# Fitting a minibinder to a bacterial R3H domain-containing protein

How does a small protein cover a greasy surface without stranding the charges around it? This site on a bacterial R3H domain-containing protein mixes leucines, alanines and phenylalanines with acidic, basic and neutral polar side chains, which give up water less willingly. All structures and outcomes here are computed, with no binding measurement behind them.

Target sequence: MKEVCQQAQDFLNNVFQGAGLDLHAAAVEAADGCFVDLDGQDASLLRAEGAELLEALEHLVNQSFARSLPEGKRILCDVEGFRAIREAELCAMARHAAERVRSTGSPFTFGLMTASERRVIHLTLAKDEDLQTESIGEGSARRLKVSPKSQTSTPSPP

Starting binder: NEENDLDDDSPEVKALLKAFVAKAVEFLADMIAEVLARGDDGEEEQIESIKRQVRENFAEFAKKSKLLRALVRDLIDLAAALGRRLIRRMAQ

Predicted starting complex, target first:
């Protein structure tokens, strides 16, 4: 609904302006509800610490305004395409790792990243039937590993 | 936890939602000004003070309905996250 998109945009801009932050929200209708693009000189505040602030703003905006949207629609916030660019980067990393594993036959282990980032890679490679992914390590040292999938149909010993 | 919760779809709650939004904007502006004036001294104490101030200043909304109580909780999380980012930015 146009009204909901306008409410979200107005709220965010009022917060930014009242707080003296150099941030601007522009909302448009999209297939999944509202897309709110955020930009400005203070965009780094939104991206920091795994986009903690961006996610908090998105959550509050949805709780305040998205009840009026049709079922399945929501308000999505992104800052200067950060989520889209990062997702594209993660997908490219996944494809590179897949090629390395296929060409060498050896596992590939990614560097440290957030759980959300590991999930993007995991889902990207889910359609690659010749590969498997698994998390190794614990807590903040957790890493994603890509390896060749075992052959199916190996007979069990009697 | 009150049996007197207003219906979240009622005209009364809709009016309170508008008031909540307006007050939240003012609160966040004042909080940011305070954080910038105080600097990076005592991050944990500043964040706990911010959370307490939201609970105190928005208590009347939290009494009215389940939706408004949830929104006050969400505002606490937002104010804490924003305060934390600003304090850490100044510490650099």
């Amino acid at each position: 609904m146009k009204e909901v998109c306008q409410q979200a945009q107005d709220f965010l801009n009022n917060v930014f302006q009242g707080a003296g932050l150099d941030l601007h929200a522009a909302a448009v209708e999209a297939a999944d509800g509202c897309f709110v693009d955020l930009d400005g000189q203070d965009a780094s505040l939104l991206r920091a610490e795994g986009a903690e602030l961006l996610e908090a703003l998105e959550h509050l905006v949805n709780q305040s305004f998205a009840r009026s949207l049709p079922e399945g629609k929501r308000i999505l916030c992104d800052v200067e395409g950060f989520r889209a660019i990062r997702e594209a980067e993660l997908c490219a990393m996944a494809r590179h790792a897949a090629e390395r594993v296929r060409s060498t036959g050896s596992p590939f282990t990614f560097g440290l990243m957030t759980a959300s980032e590991r999930r993007v890679i995991h889902l990207t490679l889910a359609k690659d039937e010749d590969l498997q992914t698994e998390s190794i390590g614990e807590g903040s040292a957790r890493r994603l590993k890509v390896s060749p999938k075992s052959q199916t149909s190996t007979p069990s010993p009697p | 936890n009150e049996e007197n919760d207003l219906d979240d779809d009622s005209p009364e709650v809709k009016a309170l939602l508008k008031a909540f939004v307006a007050k939240a904007v003012e609160f966040l502006a004042d909080m940011i000004a305070e954080v910038l004036a105080r600097g990076d001294d005592g991050e944990e104490e500043q964040i706990e003070s911010i959370k307490r101030q939201v609970r105190e200043n928005f208590a009347e909304f939290a009494k009215k309905s389940k939706l408004l109580r949830a929104l006050v909780r969400d505002l606490i999380d937002l104010a804490a996250a924003l305060g934390r980012r600003l304090i850490r930015r100044m510490a650099q």

Each design is made from and compared with the reference, the best design so far, which is initially the starting binder.

## 1. V25A

Binder Val25, in helix 1, rests against target Phe11, Asn14 and Val15. Could V25A weaken the interaction?

Unlikely; predicted binding stays similar, and the reference stands. Ala25 reaches only Phe11, and binder Arg84 loses its salt bridge to target Glu52. New contacts from binder Ala29 and Ile32 to target Ala19 and Leu21, respectively, may compensate.

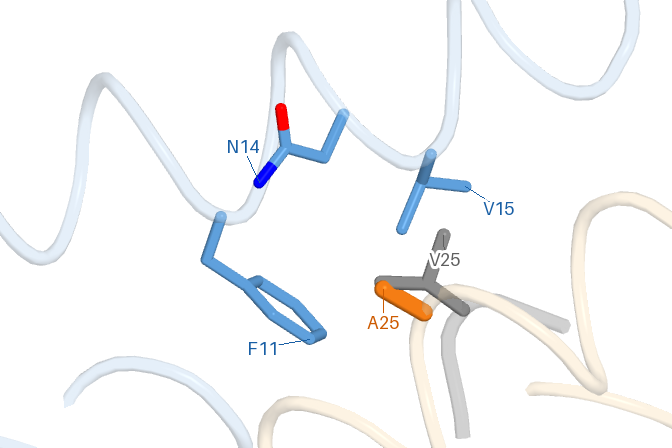
V25A beside target Phe11, Asn14 and Val15, with the old side chain gray, the new one orange and target residues blue. The close-ups each come from a single predicted structure, whose polar contacts are dashed; the discussion ignores those that don't recur across predictions.

## 2. R85H+R89K

In binder helix 3, Arg85 pairs with target Glu49, while Arg89 pairs with target Asp42 and lies against Leu45. Does R85H+R89K make the association less stable?

No, modelled stability is about the same, and the reference stays. Lys89 preserves the arginine's contacts. His85 gives up the salt bridge but touches target Ala48 and Glu49 and hydrogen-bonds to Glu52, which may offset the loss.

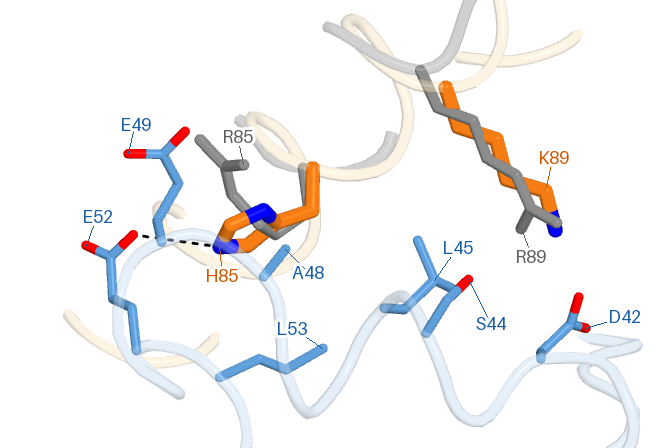
R85H+R89K with target Asp42, Ser44, Leu45, Ala48, Glu49, Glu52 and Leu53.

## 3. L86H+R89D

Binder Leu86 grazes target Leu45, which binder Arg89 also touches while pairing with target Asp42. How would L86H+R89D change the interaction?

It is predicted to weaken it greatly. No reliable bound arrangement emerges. Asp89 plausibly repels Asp42, although His86 may share responsibility.

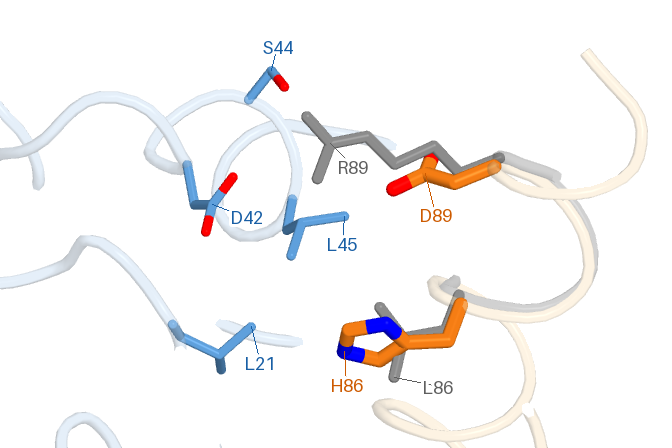
L86H+R89D laid onto the reference's pose, with target Leu21, Asp42, Ser44 and Leu45.

## 4. V25Y

Binder Val25 sits against target Phe11, Asn14 and Val15. If the binder carried V25Y, would binding get stronger?

No, it is expected to weaken instead. The binder's placement becomes uncertain. Since alanine is tolerated here, tyrosine may simply be too large for the space.

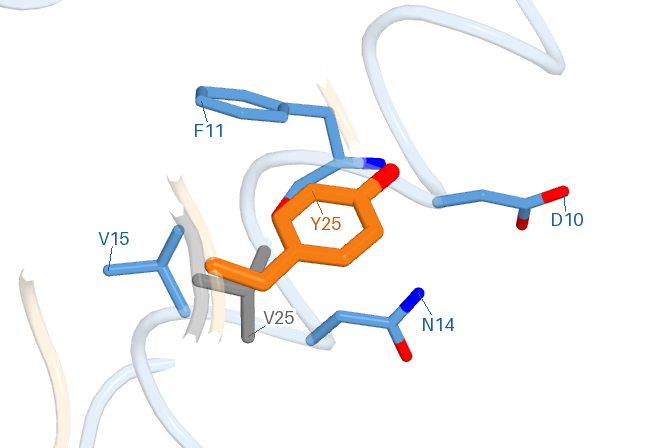
V25Y with target Asp10, Phe11, Asn14 and Val15.

## 5. D9P

Asp9, in a binder loop, forms a salt bridge with target Arg67. Does the D9P version bind better than the reference?

No, predicted binding declines. Its contacts cannot be assigned with confidence, but proline removes the negative charge and restricts the backbone, and either could matter.

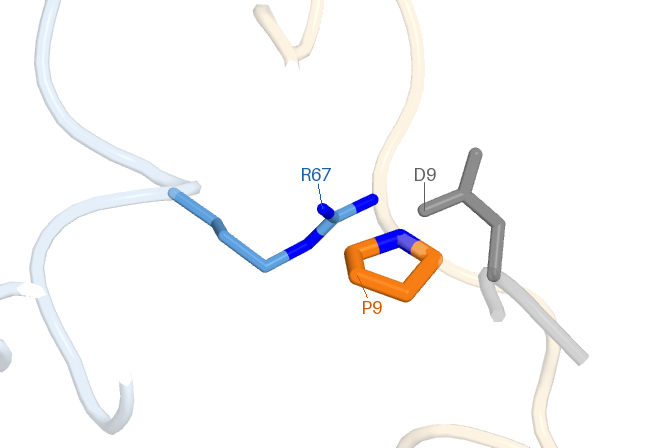
D9P with target Arg67.

## 6. R85Y

Binder Arg85 lies along target Glu49 and pairs with its charge. Before R85Y goes on an order sheet, does it hurt binding?

Yes, computed binding suffers badly, and no dependable pose remains. Lost charge alone seems an incomplete explanation, because histidine, usually neutral, is tolerated alongside R89K. The larger tyrosine ring may fit poorly beside the target's acidic residues.

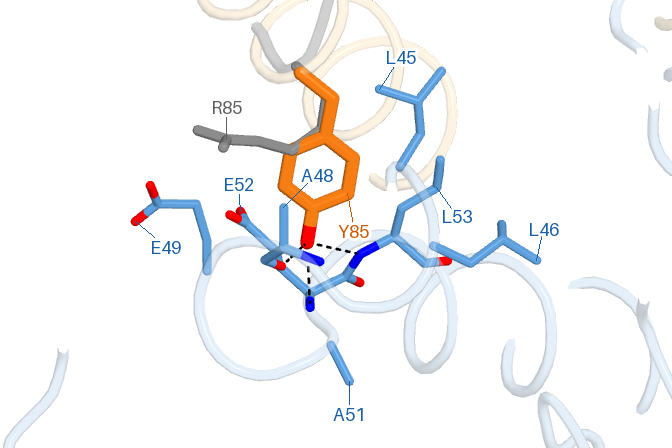
R85Y with nearby target residues, including Leu45, Ala48, Glu49, Glu52 and Leu53.

## 7. L67Q+A70Q

In binder helix 3, Leu67 leans on target Arg67, and Ala70 just brushes target Gln63. Could L67Q+A70Q weaken the interaction?

Unlikely; it is predicted to strengthen it, and both mutations enter the reference. Both glutamines only skim target Gln63, with binder Gln67 also grazing target Arg67. Elsewhere, binder Leu78 gains contact with target Leu60, and binder Arg85 with target Leu53. Amides may suit this polar edge and let the helix settle, but neither mutation can be credited alone.

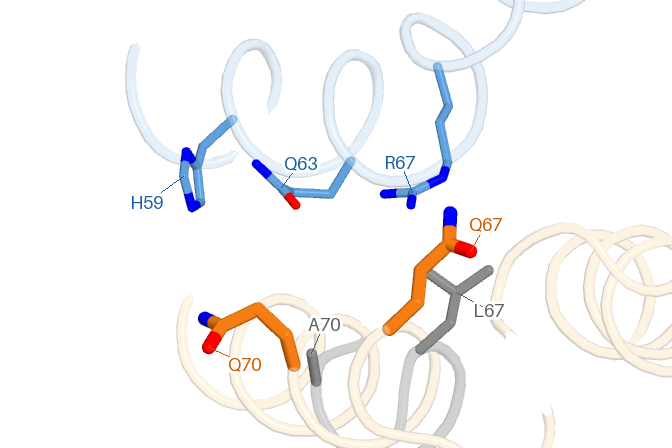
L67Q+A70Q with target His59, Gln63 and Arg67.

## 8. R84H

Arg84, in binder helix 3, forms a salt bridge with target Glu52. Does R84H make the association less stable?

Yes, the modelled association becomes less stable. His84 holds no lasting contact with the target, probably because it is shorter and mostly uncharged.

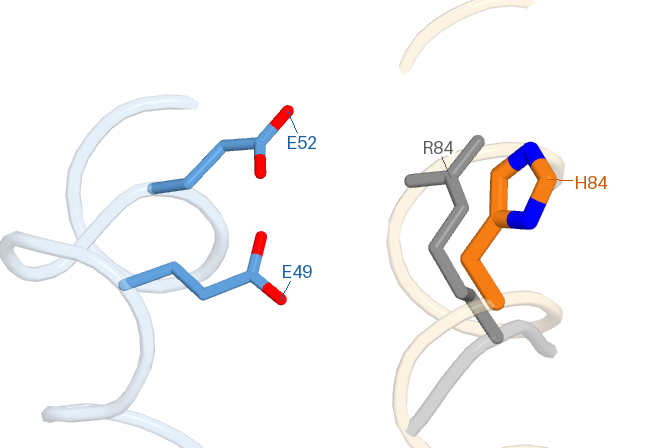
R84H with target Glu49 and Glu52.

## 9. R88L

One turn further along, binder Arg88 pairs with target Glu49. How would R88L change the interaction?

It would weaken it sharply, by prediction. Leu88 finds no consistent partner. Binder Gln67 gains a hydrogen bond to the backbone of target Gln63, but the packing added in design 7 disappears. Removing a positive charge beside the acidic loop is the likely cause.

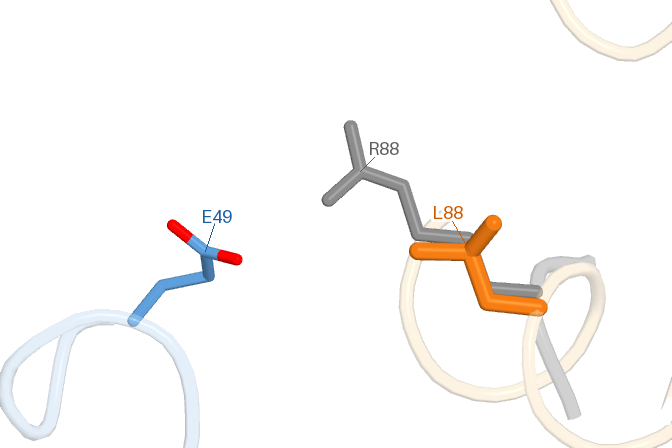
R88L with target Glu49.

## 10. L17F+R89V

Leu17, in binder helix 1, scarcely reaches target Ser64, while binder Arg89 engages target Asp42 and Leu45. If the binder carried L17F+R89V, would binding get stronger?

No, it is expected to become far weaker. The complex has no trustworthy arrangement. Valine cannot form a salt bridge and phenylalanine may crowd Ser64, but their effects cannot be separated.

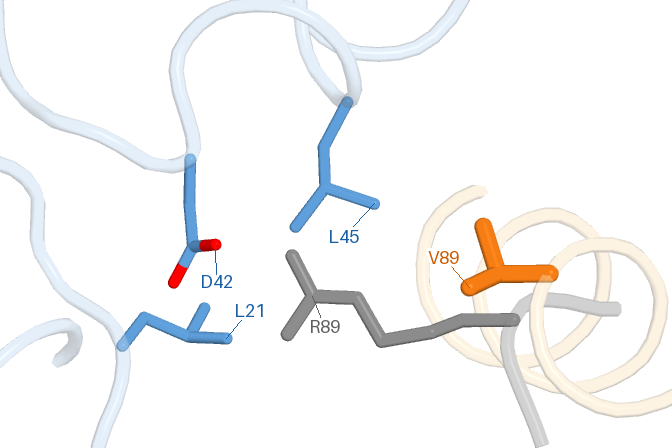
R89V with target Leu21, Asp42 and Leu45.

## 11. I32V

Ile32, in binder helix 1, rests on target Ala19. Compared with the reference, does the I32V version show improved binding?

Yes, predicted binding improves greatly, and I32V is carried forward. Val32, shorter by a methyl group, still rests on Ala19, so the contacts do not explain the gain.

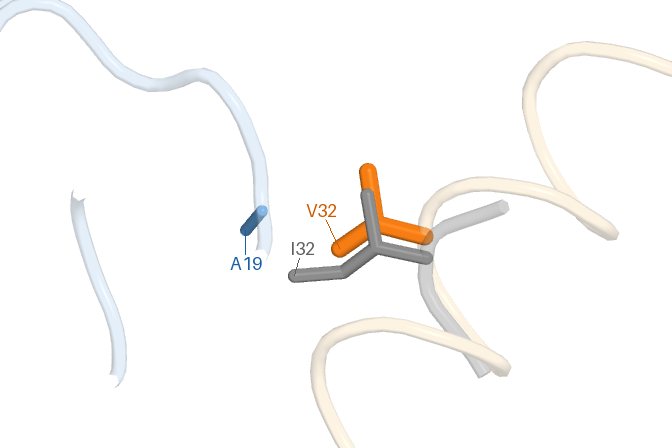
I32V with target Ala19.

## 12. R84G+R89I

Binder Arg84 and Arg89 pair with target Glu52 and Asp42, respectively. Would ordering R84G+R89I mean giving up binding strength?

Yes, computed binding suffers severely. Gly84 has no stable contact, Ile89 keeps only the packing against target Leu45, and binder Arg85 leaves target Leu53. Binder Asp8 gains contact with target Arg67. The lost salt bridges probably outweigh this, and glycine may also loosen the helix.

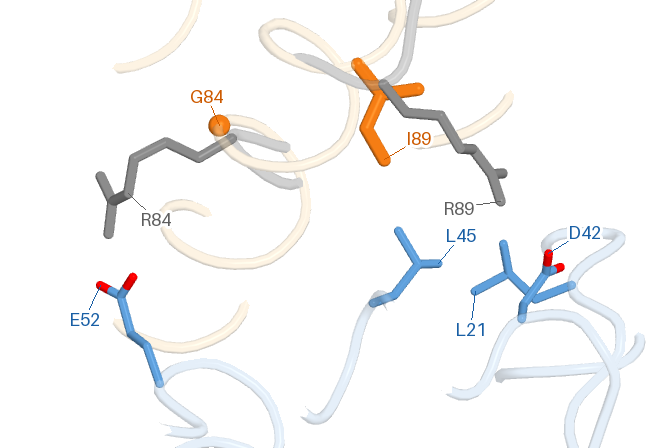
R84G+R89I with target Leu21, Asp42, Leu45 and Glu52.

## 13. L71H+L82Y

Along binder helix 3, Leu71 meets target Gln63 and Ser64, and Leu82 meets target Leu53. Could L71H+L82Y weaken the interaction?

Yes, the prediction is a much weaker interaction. The binder cannot be placed reliably. Rigid, more polar rings may fit badly where the leucines sit, though either mutation could dominate.

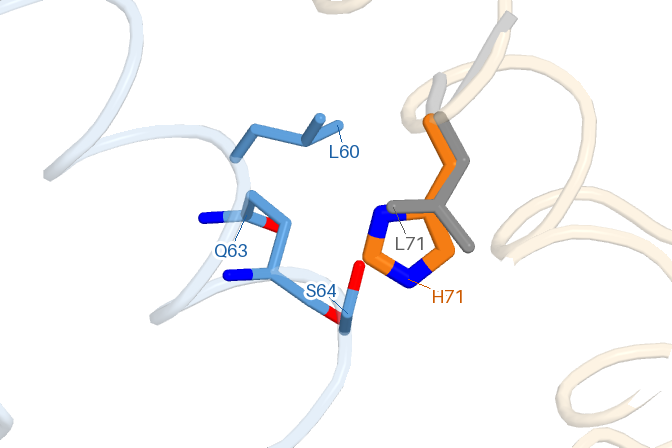
L71H laid onto the reference's pose, with target Leu60, Gln63 and Ser64.

## 14. D74Q

Asp74, in binder helix 3, touches and hydrogen-bonds to target His59. Does D74Q destabilize the association?

Yes, the modelled complex is less stable. Gln74 lies against target Leu60 and Gln63 instead, and binder Gln70 also settles against Gln63. A short, acidic side chain may suit this spot better than a longer, neutral one.

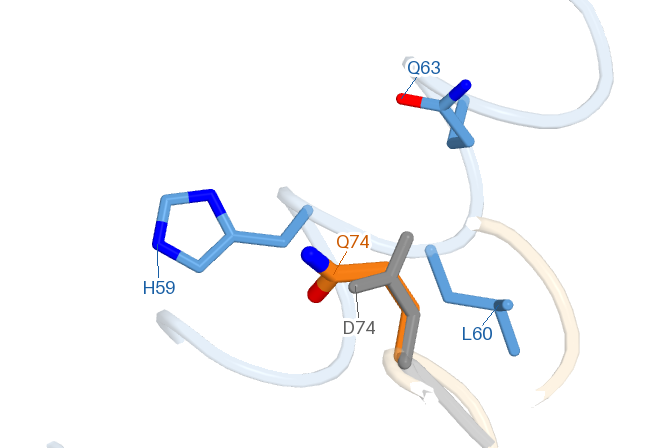
D74Q with target His59, Leu60 and Gln63.

## 15. L17V

In the current reference, binder Leu17 has no persistent contact with the target. Before L17V is ordered, does it hurt binding?

No, it is predicted to help, and this design becomes the reference. Val17 sits against target Ser64. Binder Asp8 gains contact with target Arg67, while binder Gln70 touches target Gln63 and binder Gln67 hydrogen-bonds to that residue's backbone. The smaller side chain may allow a closer fit. Binder Asp74 loses its hold on target His59, suggesting that this hydrogen bond is dispensable.

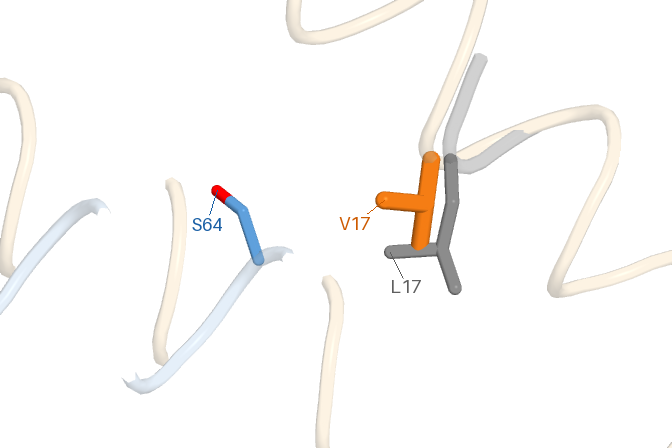
L17V with target Ser64.

## What does this target want from a binder?

The best design overall carries L17V+I32V+L67Q+A70Q. It is predicted to bind far better than the start, with a confidently modelled interface.

Final binder: NEENDLDDDSPEVKALVKAFVAKAVEFLADMVAEVLARGDDGEEEQIESIKRQVRENFAEFAKKSKQLRQLVRDLIDLAAALGRRLIRRMAQ

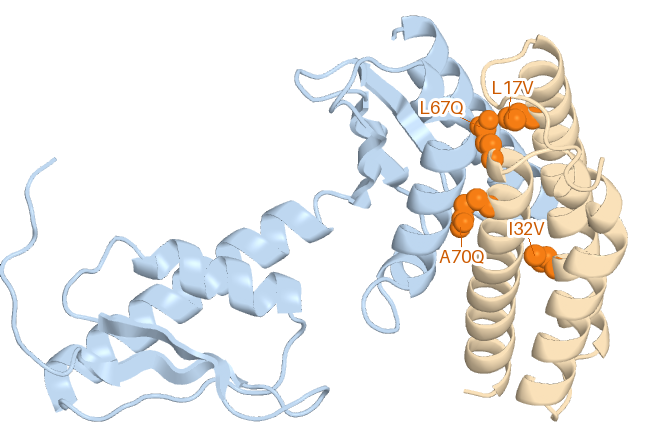
The final complex, with the target pale blue, the binder pale orange and side chains that differ from the start as orange spheres.

The predictions favor compact nonpolar side chains on binder helix 1. Val17, Val21, Val25, Leu28, Ala29 and Val32 cover a target surface that includes Phe11, Val15, Gly18, Ala19, Ser64 and Phe65. On binder helix 3, Leu71 meets target Gln63 and Ser64, while Leu78, Ala81 and Leu82 cover the patch around target Leu53, Ala56 and Leu57.

Around this core, they favor complementary charge. Binder Arg84, Arg85, Arg88 and Arg89 face target Glu52, Glu49 and Asp42, with His85 and Lys89 tolerated together. At the other end, binder Asp8 and Asp9 pair with target Arg67. Glutamines at binder positions 67 and 70 are favored as a pair beside target Gln63, and aspartate is preferred to glutamine at binder position 74.

They disfavor tyrosine at binder positions 25 and 85, proline at 9, histidine at 84 and leucine at 88. Removing the charge at 89, or placing rings at 17, 71, 82 or 86, also looks risky, although that evidence comes only from paired mutations.